Mutating a nanobody against a Planctomycetota response regulator

The target, a response regulator sequence from a Planctomycetota bacterium: MNESARQSVVLVIEDDSESTSQCTPLVEALGATCYRVSTLEDAESVLVQNAPDVVIVDYSLPDGSGIDLISLIRQAPEHRNTPILLLTGEIHPNELERAVMMGIYAFLARPFSPEEFTKLVSAAIAEEAQRVRNDESK

The starting binder, a nanobody: DVQLVESGGGLVQPGGSLRLSCAASESNFADSNWAWYRQGPGEQRELVAVILRIGQTGYADSVKGRFTISRDNAKNMVYLLMSNLRPEDTAVYYCNRIGGTPWGQGTQVTVSS

Residues are numbered sequentially along each chain, not by an antibody scheme. Nothing here has been assayed, and all structures and effects on binding are computed predictions.

The site on the target combines helical residues (Pro93, Leu96, Glu97, Val100, Met101, Leu120 and Glu127) with loop residue Tyr105 and strand residues Ala106 and Phe107. Much of this surface is hydrophobic. The nanobody meets it mainly through CDR2, its second complementarity-determining region, with help from CDR1, CDR3 and the framework. The starting binder is the first running best.

Design 1. The variant with lysine in place of Arg53, in CDR2, is predicted to lose affinity for the target. Arginine forms a salt bridge with the target's Glu127. Lysine keeps that bridge and adds contact with the target's Tyr105, so the contacts do not explain the loss. Arg53 stays.

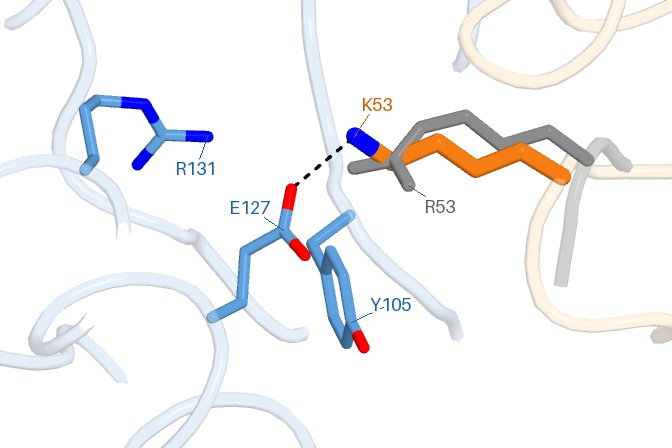
Lysine in place of Arg53 near the target's Tyr105, Glu127 and Arg131, with the old side chain gray, the new one orange and target residues blue. Throughout, dashed lines are the polar contacts of just the one model drawn; some don't hold up in repeat predictions, and the text doesn't count them.

Design 2. When isoleucine is modeled in place of Gln56, in CDR2, the complex is greatly destabilized. Glutamine lies against the target's Ala106 and Phe107 and hydrogen-bonds to the Phe107 backbone. Isoleucine gives up that bond and the Ala106 contact, touching the target's Phe107 and Leu120 instead. Its branched bulk may fit poorly beside the strand, and the mutation is dropped.

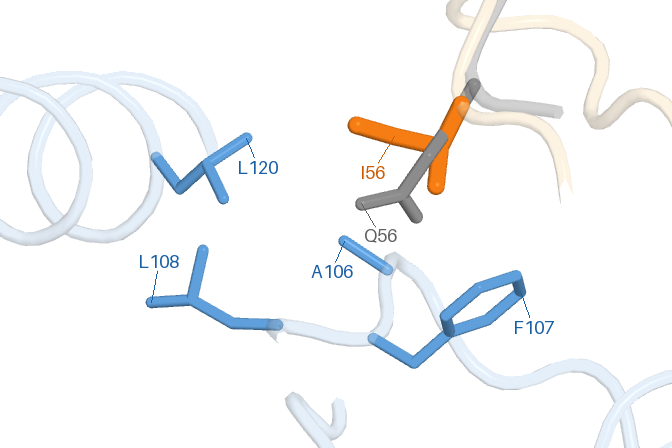
Isoleucine in place of Gln56, with the target's Ala106, Phe107, Leu108 and Leu120.

Design 3. Incorporating histidine in place of Arg53 is expected to reduce affinity. The salt bridge disappears, and the shorter, mostly uncharged side chain only grazes the target's Tyr105 and Glu127. It probably lacks the reach to engage either well. Arginine is retained.

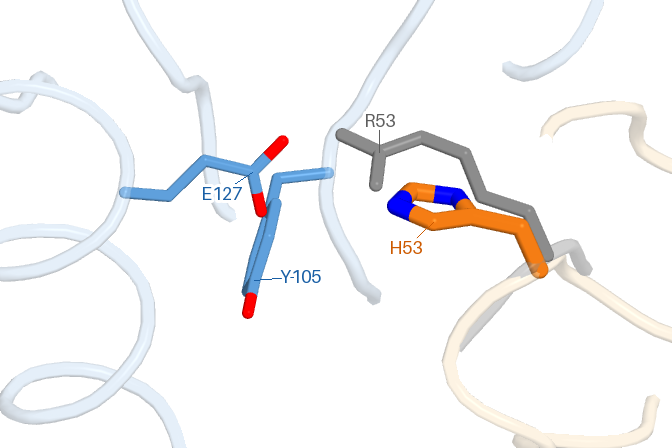
Histidine in place of Arg53, with the target's Tyr105 and Glu127.

Design 4. With asparagine in place of Gln56, the binder is predicted to bind more strongly. The shorter amide preserves the contacts with the target's Ala106 and Phe107, including the backbone hydrogen bond, while the binder's Leu52 gains contact with Ala106. The strand may sit a little more snugly against this version of CDR2. This design becomes the running best.

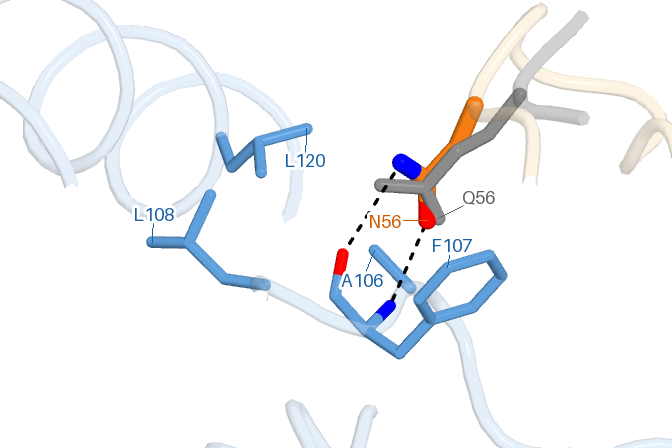
Asparagine in place of Gln56, with the target's Ala106, Phe107, Leu108 and Leu120.

Design 5. With leucine in place of Val50, in CDR2, predicted binding improves. In the running best, valine touches the target's Phe107, whereas leucine spans both Leu96 and Phe107. Elsewhere, the binder's Leu47 gains the target's Glu97, and its Leu52 loses Ala106. The extra carbon plausibly fills a hydrophobic gap between helix and strand. Leu50 is carried forward with Asn56.

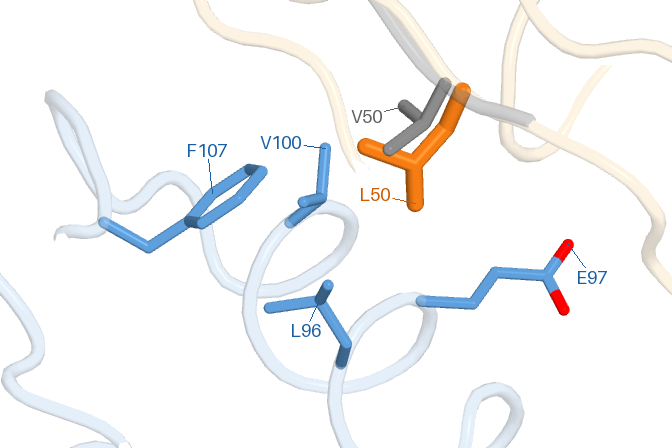
Leucine in place of Val50, with the target's Leu96, Glu97, Val100 and Phe107.

Design 6. With arginine installed in place of Gly99, in CDR3, the model gives an inferior binder. Glycine barely reaches the target's Met101, while arginine rests on it and hydrogen-bonds to its backbone. These added contacts do not account for the loss, though confining a long, charged side chain may carry a cost. Gly99 stays.

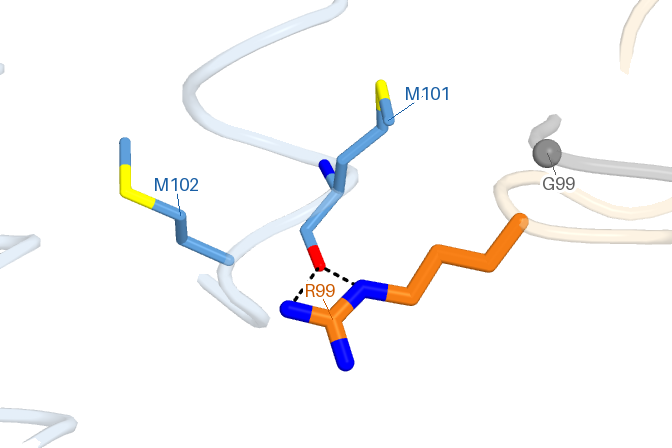
Arginine in place of Gly99, with the target's Met101 and Met102.

Design 7. The variant with phenylalanine in place of Leu50 is predicted to lose much of its affinity. The ring touches the same target residues as leucine, Leu96 and Phe107. With the partners unchanged, the likely difficulty is shape: a rigid ring may be too large for the space. Leucine is kept.

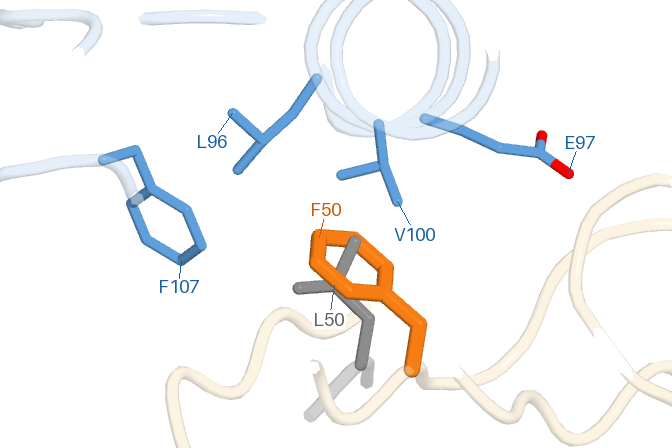
Phenylalanine in place of Leu50, with the target's Leu96, Glu97, Val100 and Phe107.

Design 8. When tryptophan is modeled in place of Ile54, in CDR2, the complex is strongly destabilized. Isoleucine sits against the target's Tyr105 and Ala106. Tryptophan keeps Tyr105, bonds to its backbone and extends to the target's Leu120 and Ala123, but leaves Ala106. Accommodating so large a ring may disturb the fit along the strand, and the mutation is discarded.

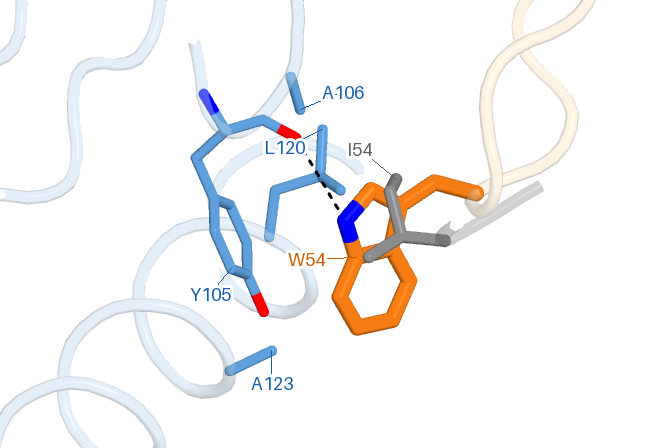
Tryptophan in place of Ile54, with the target's Tyr105, Ala106, Leu120 and Ala123.

Design 9. Incorporating phenylalanine in place of Ile54 is expected to reduce affinity sharply. It retains the target's Tyr105 and Ala106 and adds Leu120, so no missing contact explains the result. Taken with tryptophan, it suggests that this position accommodates a compact aliphatic group better than an aromatic one. Ile54 remains.

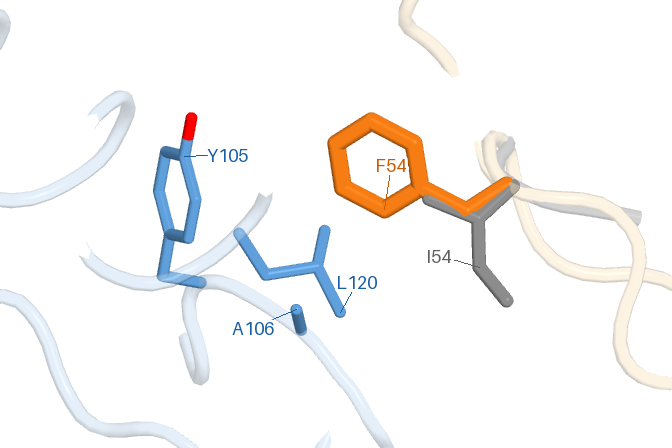
Phenylalanine in place of Ile54, with the target's Tyr105, Ala106 and Leu120, and the old binder laid onto the new pose.

Design 10. With tyrosine in place of Leu52, in CDR2, the binder is predicted to bind far more weakly. Leucine contacts the target's Val100 and Phe107. Tyrosine adds Tyr105, Ala106 and a hydrogen bond to the Ile104 backbone. However, the binder's Leu47 loses the target's Glu97 and its Ile54 loses Ala106, suggesting that the ring displaces other parts of the interface. Leu52 stays.

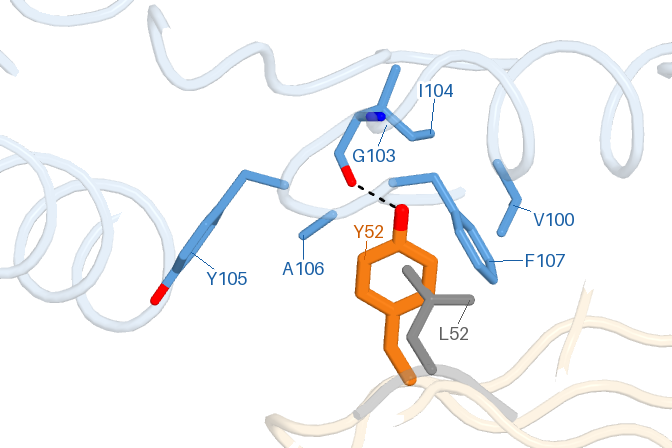
Tyrosine in place of Leu52, with the target's Val100 and residues Gly103 through Phe107.

Design 11. With alanine in place of Leu50, predicted binding weakens. The methyl group loses the target's Leu96 and Phe107 and only brushes Val100. The binder's Glu46, Leu47 and Leu52 pick up contacts, but its Asn33 leaves the target's Val100, its Leu47 leaves Pro93, and its Tyr37 no longer hydrogen-bonds to Glu97. The interface appears to shift around an underfilled space, and leucine is retained.

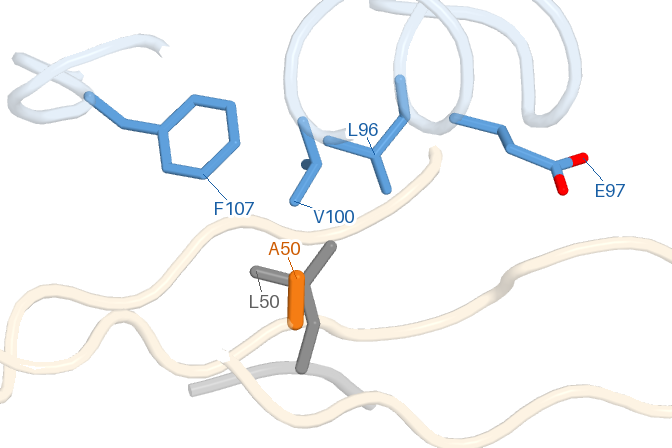
Alanine in place of Leu50, with the target's Leu96, Glu97, Val100 and Phe107.

Design 12. With glutamine installed in place of Leu50, the model gives a greatly inferior binder. No reliable pose emerges, so its contacts cannot be described. A polar amide would presumably be ill suited to leucine's hydrophobic seat against the target's Leu96 and Phe107. The running best is unchanged.

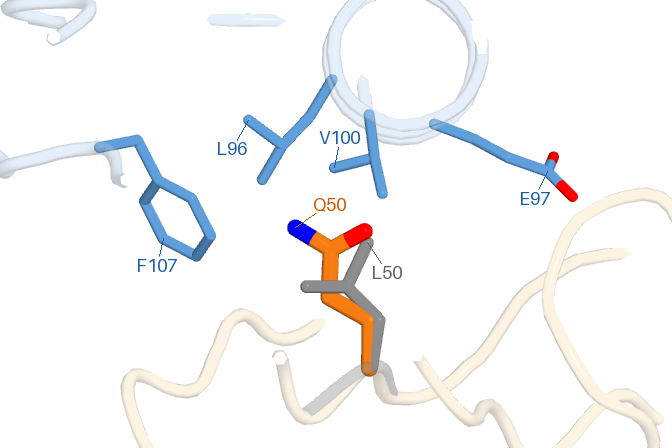
Glutamine in place of Leu50, laid onto the earlier design's pose, with the target's Leu96, Glu97, Val100 and Phe107.

Design 13. The variant with asparagine in place of Gly99 is predicted to roughly keep the affinity of the running best. Asparagine makes fuller contact with the target's Met101 than glycine does. As with arginine, covering this residue brings no apparent benefit, and glycine stays.

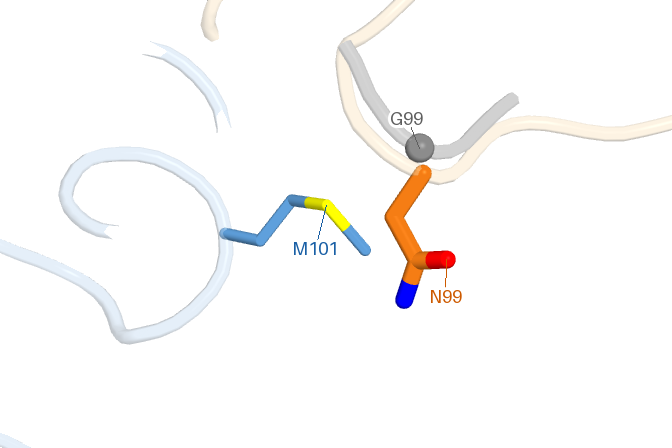
Asparagine in place of Gly99, with the target's Met101.

Design 14. When phenylalanine is modeled in place of Leu52, the complex is greatly destabilized. The ring keeps the target's Val100 and Phe107 and adds Ile104, Tyr105 and Ala106. Meanwhile, the binder's Leu47 loses the target's Glu97, its Asn56 stops packing against Phe107, and its Asp61 approaches the like-charged Glu90 of the target. Since tyrosine fares similarly, ring bulk is the likelier problem than the hydroxyl. Leucine is kept.

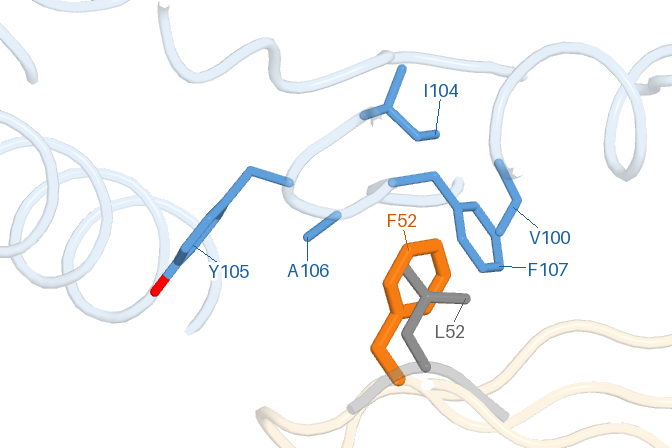
Phenylalanine in place of Leu52, with the target's Val100 and residues Ile104 through Phe107.

Design 15. Incorporating phenylalanine in place of Gly58, in CDR2, is expected to boost affinity. Glycine scarcely touches the target's Phe107, whereas the ring lies against Pro93, Leu96 and Phe107, with no contacts lost elsewhere. Here an aromatic group seems to occupy vacant space over a hydrophobic patch. This design becomes the running best.

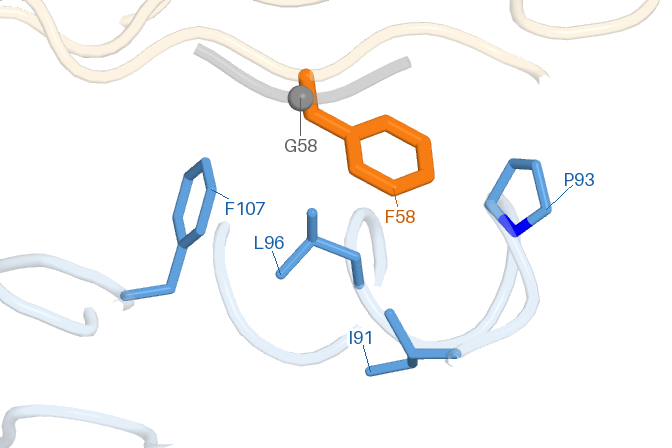
Phenylalanine in place of Gly58, with the target's Ile91, Pro93, Leu96 and Phe107.

Design 16. With glutamine back in place of Asn56, the binder is predicted to bind about as strongly as before. Both amides touch the target's Phe107 and hydrogen-bond to its backbone. Glutamine adds the target's Ala106, while the binder's Leu50 loses Phe107. Asparagine's earlier advantage thus seems to depend on the surrounding residues. Asn56 stays.

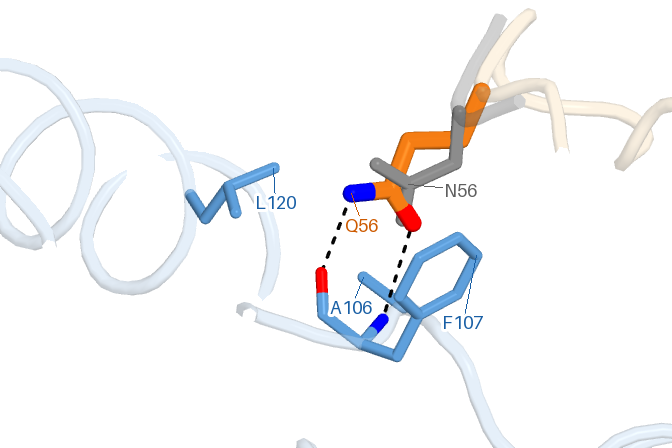
Glutamine in place of Asn56, with the target's Ala106, Phe107 and Leu120.

Design 17. With tyrosine in place of Arg53, predicted binding holds about steady. The salt bridge to the target's Glu127 becomes a hydrogen bond, and the ring rests on the target's Tyr105. Positive charge therefore appears dispensable when other interactions replace it. With no clear gain, arginine remains.

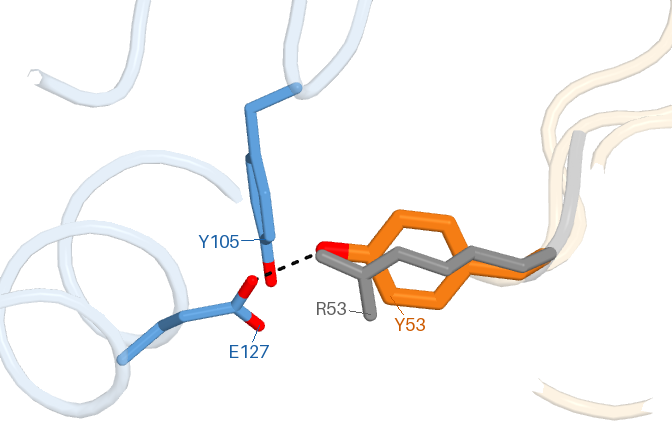
Tyrosine in place of Arg53, with the target's Tyr105 and Glu127.

Design 18. With valine installed in place of Asn56, the model gives a roughly equivalent binder. Valine still touches the target's Phe107 but cannot form the backbone hydrogen bond, and the binder's Ile98 gains contact with the target's Glu97. That bond appears inessential here, so its loss alone may not explain isoleucine's result in design 2, although the backgrounds differ. Asparagine is retained.

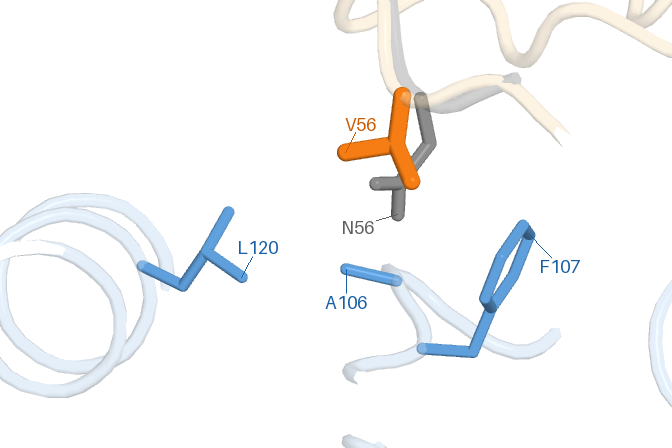
Valine in place of Asn56, with the target's Ala106, Phe107 and Leu120.

The best design overall is design 15, which carries Leu50, Asn56 and Phe58. It is predicted to bind far better than the starting nanobody, and its interface is modeled with confidence.

Its sequence is: DVQLVESGGGLVQPGGSLRLSCAASESNFADSNWAWYRQGPGEQRELVALILRIGNTFYADSVKGRFTISRDNAKNMVYLLMSNLRPEDTAVYYCNRIGGTPWGQGTQVTVSS

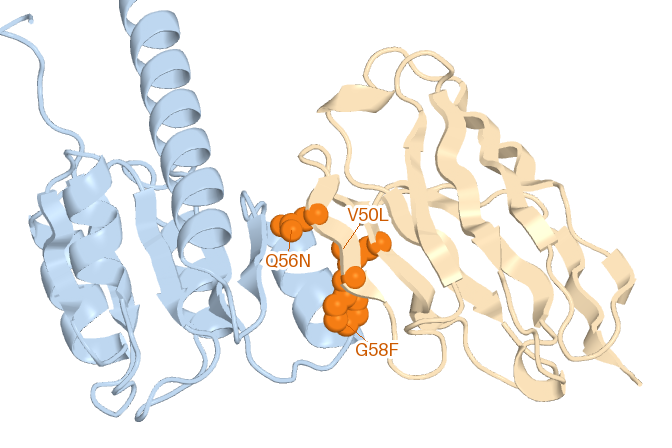
The whole final complex, with the target pale blue, the binder pale orange and the side chains that differ from the start as orange spheres.

The predictions favor a binder that covers the target's Pro93, Leu96, Val100 and Phe107 with hydrophobic side chains matched to the available space. On the binder, this means leucine at 50 and 52, phenylalanine at 58, and isoleucine at 54 against the target's Tyr105 and Ala106. The binder's Asn33, Tyr37, Leu47 and Ile98 complete the contact with the target's helix, although they are not varied here.

Other binder positions allow more choice. Position 56 accepts asparagine, glutamine or valine beside the target's Phe107 in the final background. Position 53 does best with arginine or tyrosine reaching the target's Glu127, and glycine suffices at 99. The predictions disfavor aromatic rings at 50, 52 and 54, alanine or glutamine at 50, isoleucine at 56, lysine or histidine at 53, and arginine at 99. They favor adding bulk where there appears to be room for it, since extra contacts alone are a poor guide to predicted affinity.